This binder is designed against an acyl-CoA N-acyltransferase from *Vibrio nigripulchritudo*; the sequence shown may be one domain of it.

Target sequence: MKFRLIKPEHDDFRFHCEQLKTAFANAVDPKTEFEEMRDAVQAQRASFYHLSGKGFSVRFVGQVRDKDYFVWALTGKGIIDATLKGIIPTVKACGYESITYGTYRKGMRRILSGLGFQSIQYQREAVATFHRLEV

Starting binder, the first template: DSPLSSDGAEIEVRLYREGDENVLEVTIKDKKGNKLTFRFVAEAGDSDYFHFQFILRRLMKKNKNVRLIIE

The predicted pose of the binder on its target:
């Protein structure tokens, strides 16, 4: 599998950012939250990857938050396999204690729980809940 | 497809260039022989050195058996 770094100076940066917009569709202010994420990537405060492998192709933006890796946005095809086979093992190998993520719906948490990956909710906002998965 | 064990895992890190891309390739092999290989790929430029150095430093800090190969 491959984690291609999406660089702000590349011609395809805008195209890759457009593919991420659906991750914010249920936010209170989708445009503002998308622009905050994009600005963070441009300032190198967050890293943007295209993760591809057998049966999956996803885009995600993440941030280092002390011992945690925060997945800010994740979208694409085969998200479950990309998470189980790519993101979780790689974040663990890099020595993070957890993956944290926000969600507007319970689907990802339920799927991960059913596969033995329990997340603990640590925060609630108006439209989203935030979860911590130890790795 | 098997979950990797962290105890006694061997980690090989290869740094190489393939065309106009820099590649940091990580192979993890546990004591049971389960293997995971993944690649960080970046078009060559100034920002990729920072990302690759950060990733490599974390791998080496957290793992006891890291072999580094620069090609």
């Amino acid at each position: 599998m491959k984690f291609r770094l999406i660089k702000p100076e590349h011609d395809d940066f805008r195209f890759h950012c457009e593919q991420l917009k659906t991750a914010f569709a249920n936010a209170v202010d989708p445009k503002t939250e998308f622009e905050e994420m994009r600005d963070a990537v441009q300032a190198q405060r967050a890293s943007f990857y295209h993760l591809s492998g057998k049966g999956f192709s996803v885009r995600f933006v993440g941030q280092v938050r002390d011992k945690d890796y925060f997945v800010w946005a994740l979208t694409g095809k085969g998200i479950i396999d990309a998470t189980l086979k790519g993101i979780i093992p790689t974040v663990k190998a890099c020595g993070y204690e957890s993956i944290t993520y926000g969600t507007y719906r319970k689907g990802m948490r339920r799927i991960l729980s059913g596969l033995g990956f329990q997340s603990i909710q640590y925060q609630r906002e108006a439209v989203a809940t935030f979860h911590r998965l130890e790795v | 497809d098997s979950p990797l064990s962290s105890d006694g895992a061997e980690i090989e890190v290869r740094l190489y260039r393939e065309g106009d891309e820099n590649v940091l390739e990580v192979t993890i092999k546990d004591k049971k022989g389960n293997k995971l290989t993944f690649r960080f790929v970046a078009e060559a430029g100034d920002s990729d050195y920072f990302h690759f150095q950060f990733i490599l430093r974390r791998l080496m800090k957290k793992n006891k058996n890291v072999r580094l190969i620069i090609e």

Every structure and every binding outcome below is a computer prediction, not a measurement.

### Round 1

Q: Three mutations go in together: F38W + E43L + L59K. On the binder's central strand, Phe38 packs against the target's Met1, Phe3 and Thr90, while Glu43 hydrogen-bonds to Lys7 and His10. On the helix, Leu59 rests on Ala93 and Cys94. Hypothetically, would this make the binder's predicted binding to the target worse or better?

A: Worse, by prediction, so the template stays. The model cannot place the new complex reliably, so no new contacts can be read. Leu43 cannot replace Glu43's polar side-chain bond to His10, which may contribute, but the three changes are not separated.

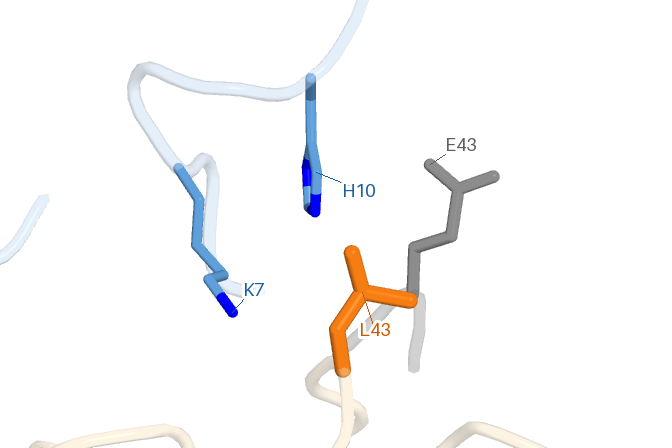
Close-up of E43L near the target's Lys7 and His10 (old side chain gray, new one orange, target residues blue). Only one of the repeated predictions is pictured each time, with dashes for its possible hydrogen bonds; the text goes by what most predictions agree on, which may be fewer bonds.

### Round 2

Q: Quick one: is the binder predicted to bind better with D1W + R39I + D48Y? In the template, Asp1 in the N-terminal loop forms a salt bridge with the target's Lys85. Arg39's backbone pairs with Met1 and Phe3, and Asp48 on the helix only grazes Lys7.

A: No, predicted binding stays about the same, and the template is kept. Trp1 trades the salt bridge for packing on Leu84 and Pro89. Ile39 keeps the backbone pairing and adds contact with Lys2, and Tyr48 just reaches Leu5. The binder's His51 also gains a hydrogen bond to the target's Ser47. Perhaps the greasy contact gained at position 1 offsets the charge pair lost there.

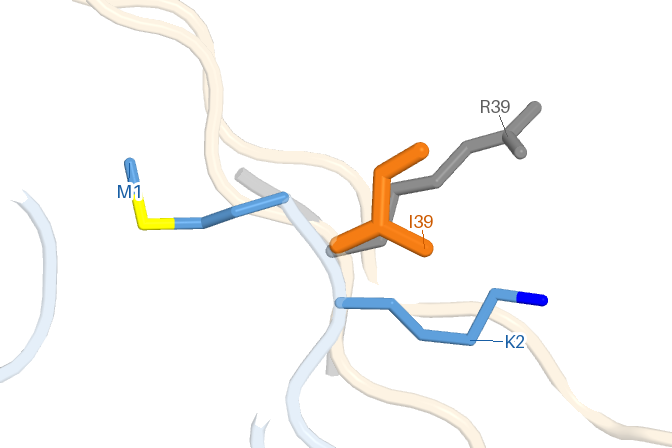
Close-up of R39I beside the target's Met1 and Lys2.

### Round 3

Q: Now R39Q + G45N. Arg39 meets the target's Met1 and Phe3 through its backbone alone; Gly45, in the loop before the helix, lies close to Lys7 with little contact. Is this variant's predicted binding better or worse than the template's?

A: Neither; the two are predicted to be about equal, and the template stays. Gln39 keeps the backbone pairing and touches Lys2, while Asn45 gains a hydrogen bond to Lys7. These extra contacts bring no visible benefit, and the model does not show why.

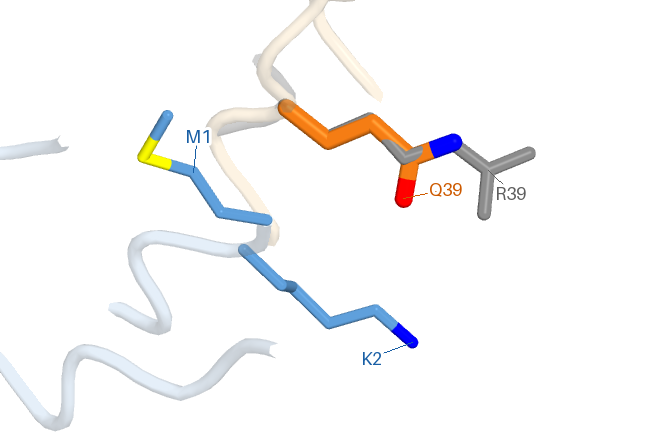
Close-up of R39Q beside the target's Met1 and Lys2.

### Round 4

Q: After F40Y + E43Q, how well is this binder predicted to bind? Phe40 on the central strand packs on the target's Phe3, Tyr49 and Thr90. Glu43 bonds to Lys7 through its backbone and to His10 through its side chain.

A: Probably less well than before, by prediction, so the template is unchanged. The pose is too uncertain to give new contacts. One plausible cost is Tyr40's added hydroxyl in a largely nonpolar contact; another is Gln43's missing negative charge. This pair cannot tell them apart.

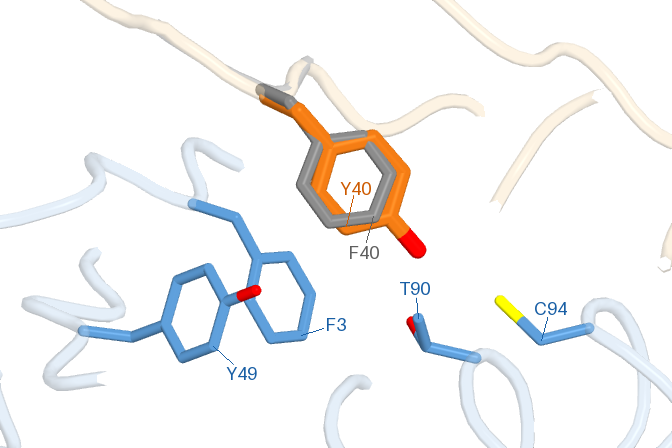
Close-up of F40Y near the target's Phe3, Tyr49, Thr90 and Cys94.

### Round 5

Q: Does R58Y + L59F compromise predicted binding relative to the template? These helix neighbors both meet the target around Cys94: Arg58's side chain hydrogen-bonds to the Cys94 backbone and packs on Cys94 and Tyr96, while Leu59 covers Ala93 and Cys94.

A: Yes, the prediction is that it does, and the template stands. No dependable pose emerges. Two bulky aromatic rings may fit poorly here, and Arg58's charge is gone, but the mutations are tested only as a pair.

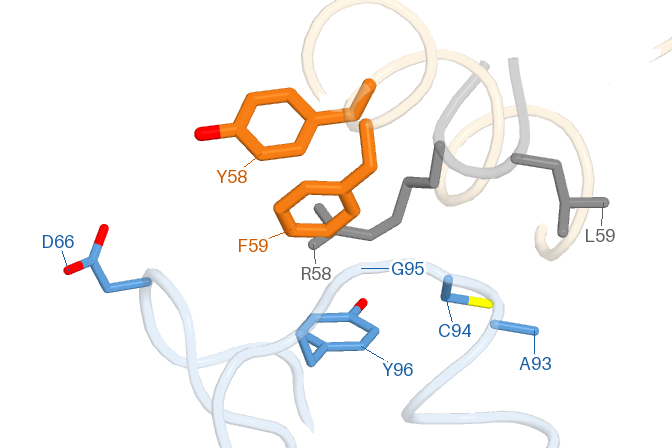
Close-up of R58Y and L59F near the target's Asp66, Ala93, Cys94, Gly95 and Tyr96.

### Round 6

Q: Could F40R + F54W + K62H weaken the predicted interaction with the target? Phe40 packs on Phe3, Tyr49 and Thr90. From the helix, Phe54 touches the target's Val64 and Lys62 lies against Gly95.

A: Yes, it is predicted to weaken it, and the template carries on. Again the modelled pose is unreliable. Arg40 would put a charge where an aromatic ring had met Phe3 and Tyr49, a likely penalty, though the other two changes may share the blame.

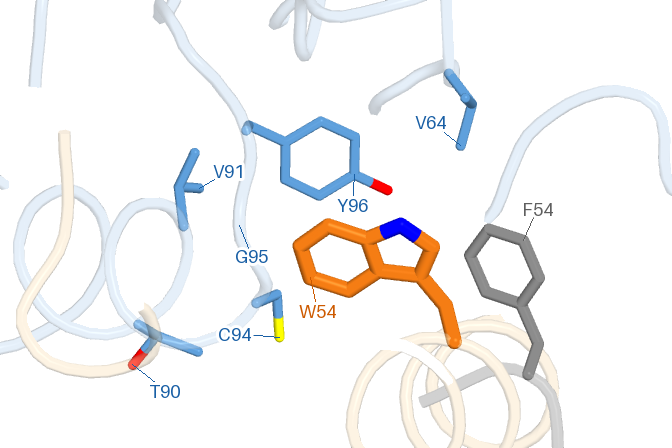
Close-up of F54W, with the variant laid onto the template's pose, near the target's Val64, Thr90, Val91, Cys94, Gly95 and Tyr96.

### Round 7

Q: Hypothetically, would R39E + S47R make this binder's predicted binding worse or better? Arg39 pairs with Met1 and Phe3 through its backbone. Ser47, at the start of the helix, hydrogen-bonds to the target's Glu9.

A: Better, and by a large predicted margin; this variant becomes the template. Arg47 now forms a salt bridge with Glu9 and packs on Gln44. Glu39 keeps the backbone pairing, while the binder's Leu36 loses its contact with Met1. Opposite charges at Arg47 and Glu9 offer a natural explanation, but Glu39 came along too.

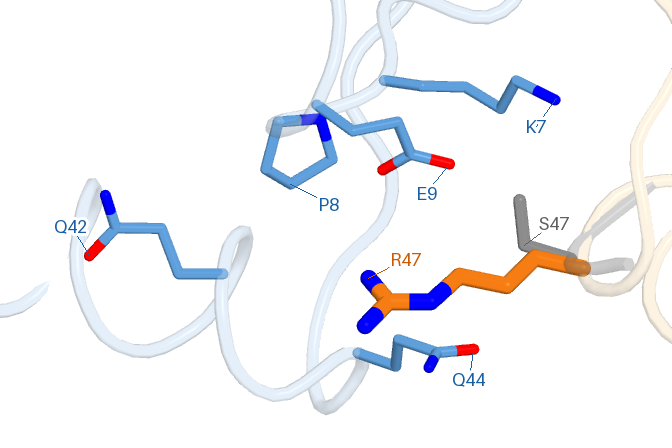
Close-up of S47R near the target's Lys7, Pro8, Glu9, Gln42 and Gln44.

### Round 8

Q: Does E39W + R47A improve predicted binding? Glu39 holds Met1 and Phe3 by its backbone; Arg47 has the salt bridge with Glu9 and the packing on Gln44.

A: No, it is predicted to bind worse, so the template keeps Glu39 and Arg47. Trp39 retains the backbone pairing and packs on Met1, which Leu36 also touches again. Ala47 hardly reaches Gln44. Its short, uncharged side chain cannot replace the salt bridge, a likely part of the loss.

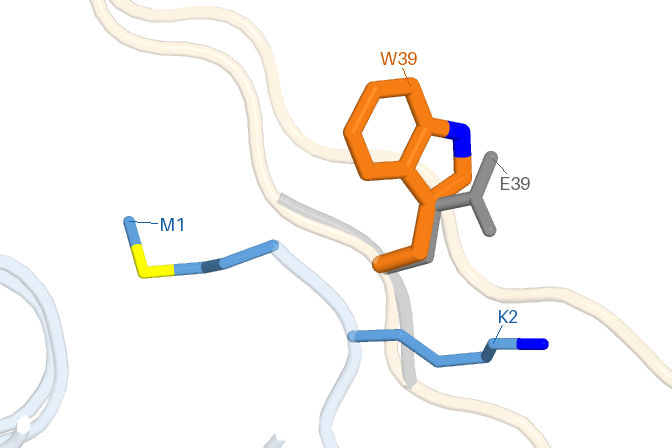
Close-up of E39W beside the target's Met1 and Lys2.

### Round 9

Q: Next comes L59I + N63H. Leu59 packs on the target's Ala93 and Cys94, and Asn63, in the loop after the helix, hydrogen-bonds to the backbone of Ala93. Is the predicted binding better or worse than the template's?

A: Better, the model predicts, and both mutations are carried forward. Ile59 touches only Cys94, His63 keeps the bond to Ala93's backbone, and Leu36 regains Met1. These small shifts do not clearly explain the gain, and the two changes are not separated.

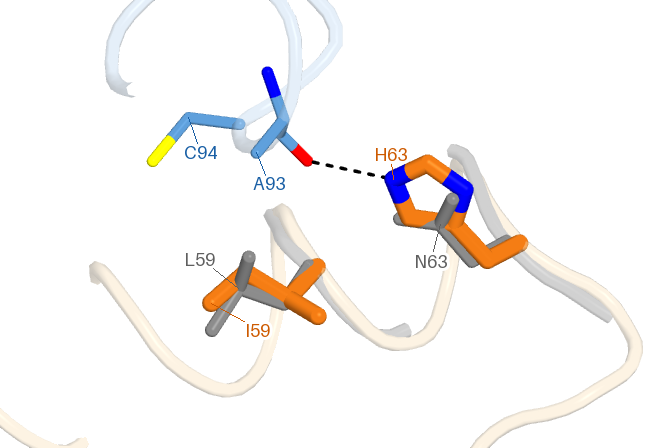
Close-up of L59I and N63H near the target's Ala93 and Cys94.

### Round 10

Q: After E21Y + F38W, how well is this binder predicted to bind? Glu21, on a neighboring strand, forms a salt bridge with the target's Arg4. Phe38 packs on Met1, Phe3, Thr90 and, in this template, Ala93.

A: Probably far less well than before, by prediction; the template stays. Trp38 keeps all four packing contacts and adds a hydrogen bond to Thr90. Tyr21 scarcely meets Arg4, so the lost charge pair is the more visible defect, though Trp38's larger ring could also cost something.

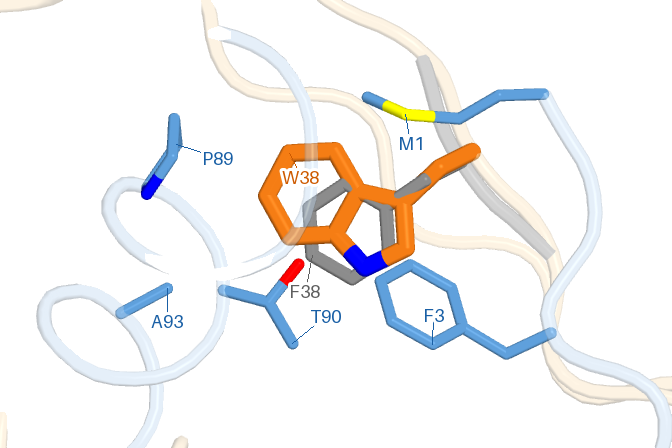
Close-up of F38W near the target's Met1, Phe3, Pro89, Thr90 and Ala93.

### Round 11

Q: Does K62L, alone this time, compromise predicted binding? Lys62 sits near the end of the helix, against the target's Gly95.

A: Yes, severely, according to the prediction, and Lys62 remains in the template. Leu62 still packs on Gly95, so the listed contacts do not explain the drop. What has certainly gone is the positive charge, which may matter here.

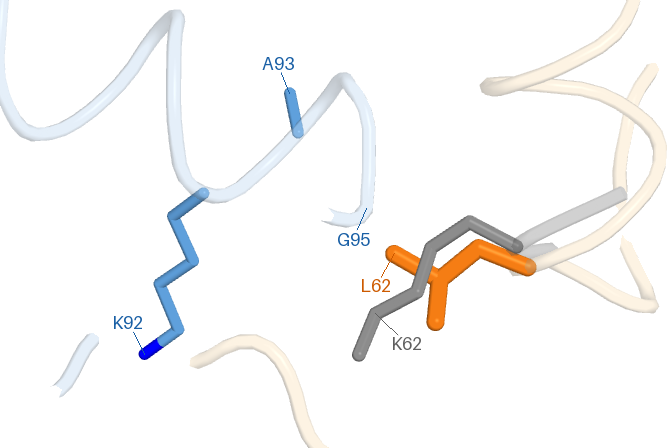
Close-up of K62L near the target's Lys92, Ala93 and Gly95.

### Round 12

Q: Could L36F + F38M + R47E weaken the predicted interaction? Leu36 packs on Met1 and Pro89, Phe38 on Met1, Phe3, Thr90 and Ala93, and Arg47 pairs with Glu9 while covering Gln44.

A: Yes, it is predicted to weaken it greatly, so the template holds. Phe36 keeps its contacts, but Met38 retains only Thr90 and Glu47 has no steady partner. Elsewhere, the binder's Leu4 gains Pro89 and Phe40 loses Tyr49. Glu47 would face the target's Glu9 with like charge, a probable contributor among three changes.

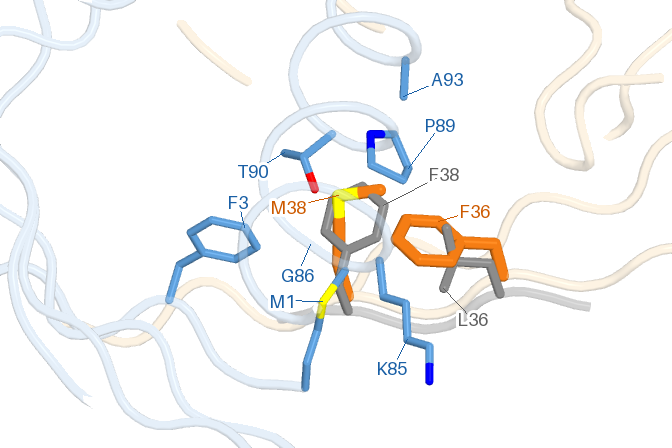
Close-up of L36F and F38M near the target's Met1, Phe3, Lys85, Gly86, Pro89, Thr90 and Ala93.

### Round 13

Q: Hypothetically, would S6F by itself make the binder's predicted binding worse or better? Ser6 lies in the N-terminal loop and has no steady contact with the target.

A: Better, by prediction, and Phe6 joins the template. It packs on the target's Lys92 and Ala93. A large aromatic side chain probably gives this loop a surface contact that the small serine could not.

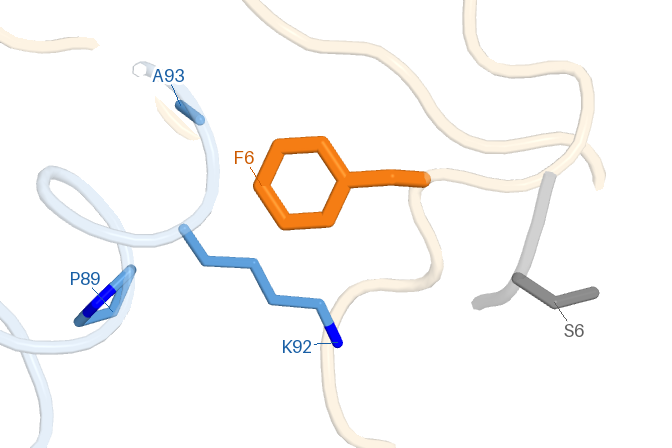
Close-up of S6F, with the old binder laid onto the new pose, near the target's Pro89, Lys92 and Ala93.

### Round 14

Q: Is the binder predicted to bind better with K32D + F50Q + M60A? Lys32 is in a loop, Phe50 and Met60 on the helix, and none of them steadily touches the target.

A: Yes, predicted binding goes up, and all three mutations are kept. The new residues do not touch the target either. Elsewhere, Glu39 gains packing and a salt bridge with Lys2, His63 packs on Ala93, and Arg47 loses its salt bridge with Glu9. Any benefit must be indirect, and the contacts do not show which mutation brings it.

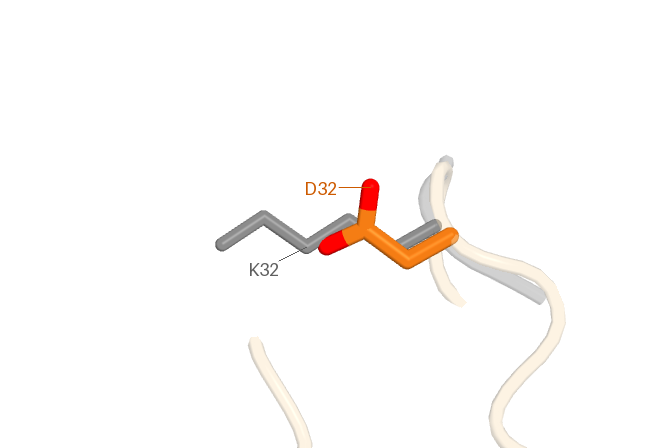
Close-up of K32D, with no target residue close enough to be drawn.

### Round 15

Q: Take R58E + K62F. Arg58 hydrogen-bonds to the Cys94 backbone and packs on Cys94 and Tyr96; Lys62 packs on Gly95. Is the binder's predicted binding better or worse than the template's?

A: Much worse, the model predicts, and the template is unchanged. Glu58 has only slight contact with Cys94, while Phe62 still packs on Gly95. Reversing the charge at 58 probably hurts, but losing the one at 62 may as well.

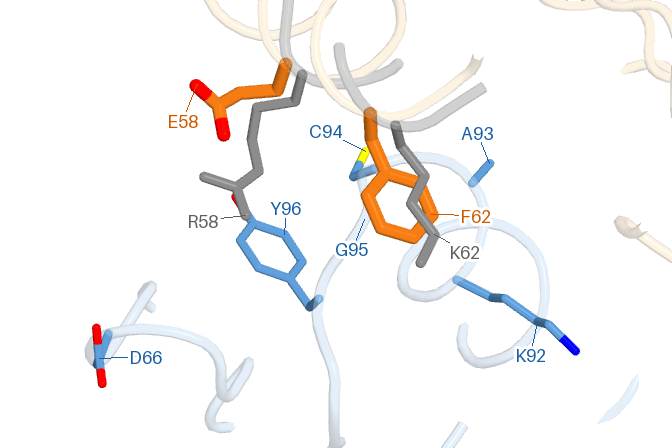
Close-up of R58E and K62F near the target's Asp66, Lys92, Ala93, Cys94, Gly95 and Tyr96.

### Round 16

Q: After F6E + E39Y, how well is this binder predicted to bind? Phe6 covers Lys92 and Ala93. Glu39 pairs with Met1 and Phe3 by its backbone, and its side chain has the salt bridge with Lys2.

A: Probably far less well than before, by prediction, so Phe6 and Glu39 stay. Glu6 finds no steady contact; Tyr39 keeps the backbone pairing and touches Lys2 without a salt bridge. Val41 gains Arg4, Arg47 regains Glu9 and His51 gains Tyr49, but Phe40 loses Tyr49 and His63 loses Ala93. The missing aromatic packing and charge pair plausibly outweigh those gains.

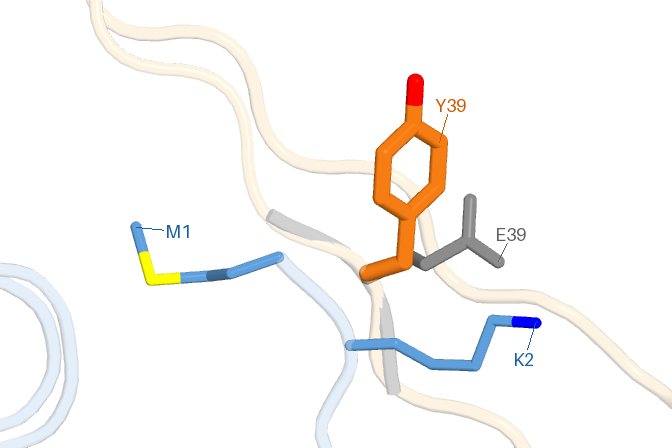
Close-up of E39Y beside the target's Met1 and Lys2.

### Round 17

Q: Does E21M + V41D + R58K compromise predicted binding? Glu21 has its salt bridge with Arg4. Val41 packs on Lys2 and pairs with Phe3 and Leu5 through its backbone, and Arg58's side chain holds the Cys94 backbone.

A: Yes, heavily, by prediction; the template stays. With no trustworthy pose, the new contacts are unknown. Met21 cannot supply the charge that pairs with Arg4, one likely loss among three changes not tested separately.

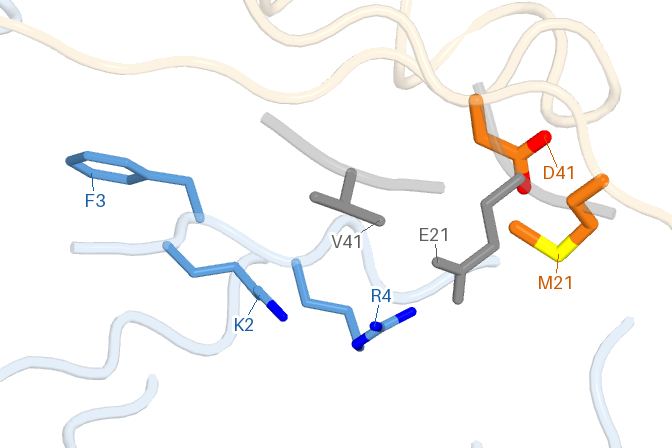
Close-up of E21M and V41D, with the variant laid onto the template's pose, near the target's Lys2, Phe3 and Arg4.

### Round 18

Q: Could F40I, made alone, weaken the predicted interaction? Phe40 packs on the target's Phe3, Tyr49 and Thr90.

A: Yes, it likely does, according to the model, and Phe40 remains. Ile40 makes only faint contact with Phe3 and Tyr49, and Glu39 loses its side-chain contacts with Lys2. Isoleucine is smaller and has no aromatic ring, which probably leaves this patch poorly filled.

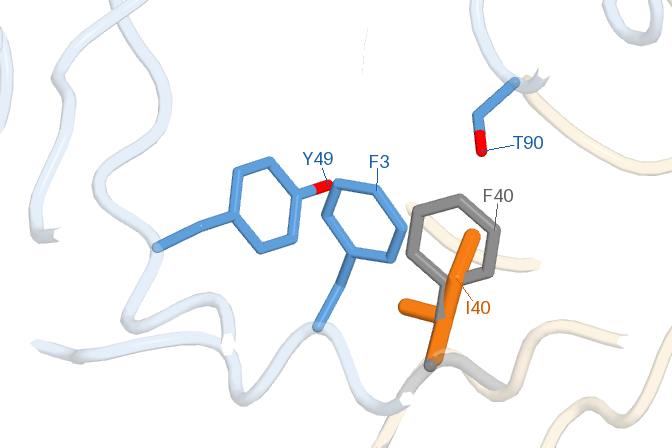
Close-up of F40I near the target's Phe3, Tyr49 and Thr90.

### Round 19

Q: Would E39V + E43P make this binder's predicted binding worse or better? Glu39 has backbone pairing with Met1 and Phe3 plus the salt bridge with Lys2. Glu43 bonds to Lys7 and His10 and packs on His10.

A: Far worse, by prediction, and the template is kept. Val39 retains only the backbone pairing, and Pro43 only the packing on His10. Neither new side chain carries a charge, a likely reason for the loss, though the two effects cannot be divided.

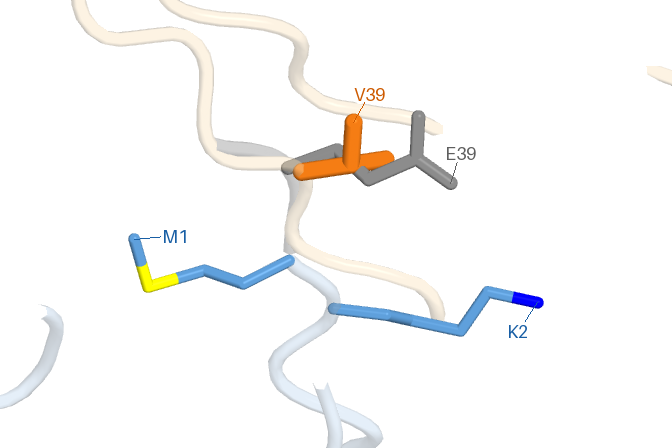
Close-up of E39V beside the target's Met1 and Lys2.

### The final design

The best design overall is the template set in round 14, predicted to bind far better than the start. It carries S6F + K32D + R39E + S47R + F50Q + L59I + M60A + N63H.

Final binder: DSPLSFDGAEIEVRLYREGDENVLEVTIKDKDGNKLTFEFVAEAGDRDYQHFQFILRRIAKKHKNVRLIIE

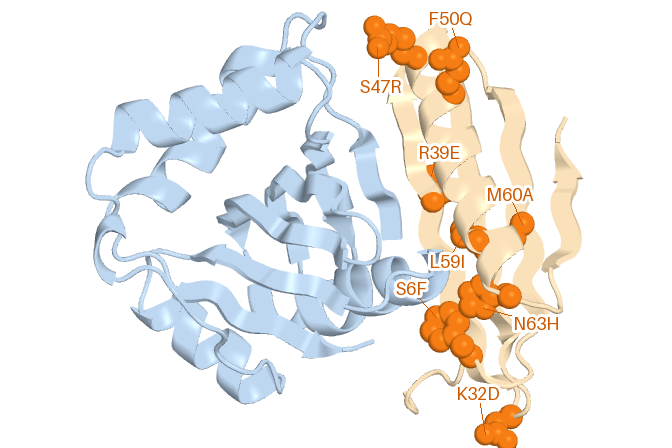
The whole final complex, target pale blue and binder pale orange, with the side chains that differ from the start as orange spheres.

### What this target wants from a binder

The predictions favor a central strand, binder residues 36 to 43, that pairs with the target's first strand. Phe40 is its clearest requirement: isoleucine alone is predicted to weaken binding, and tyrosine and arginine appear only in losing combinations. Phe38 also looks worth keeping, though its replacements were never tested alone.

Charge should match the target's. Glu21 suits Arg4, Glu39 can meet Lys2, and Glu43 suits His10. Position 39 tolerated isoleucine and glutamine in place of the original arginine, but once glutamate was there, every combination that removed it was predicted to lose. Arg47 can face Glu9, so a negative charge there looks unwise.

On the helix, the predictions favor keeping Lys62, whose change to leucine alone is predicted to be very costly. Arg58 seems valuable for gripping the Cys94 backbone, and a modest nonpolar residue suits position 59, while His63 can hold Ala93. In the N-terminal loop, Phe6 adds a useful aromatic contact.

The predictions also advise against losing well-paired charges and, less certainly, against placing charge on the nonpolar strand face. Nor should contacts alone be the guide: Leu62 kept its contact and still fared badly, while round 14 gained from residues that touch nothing on the target.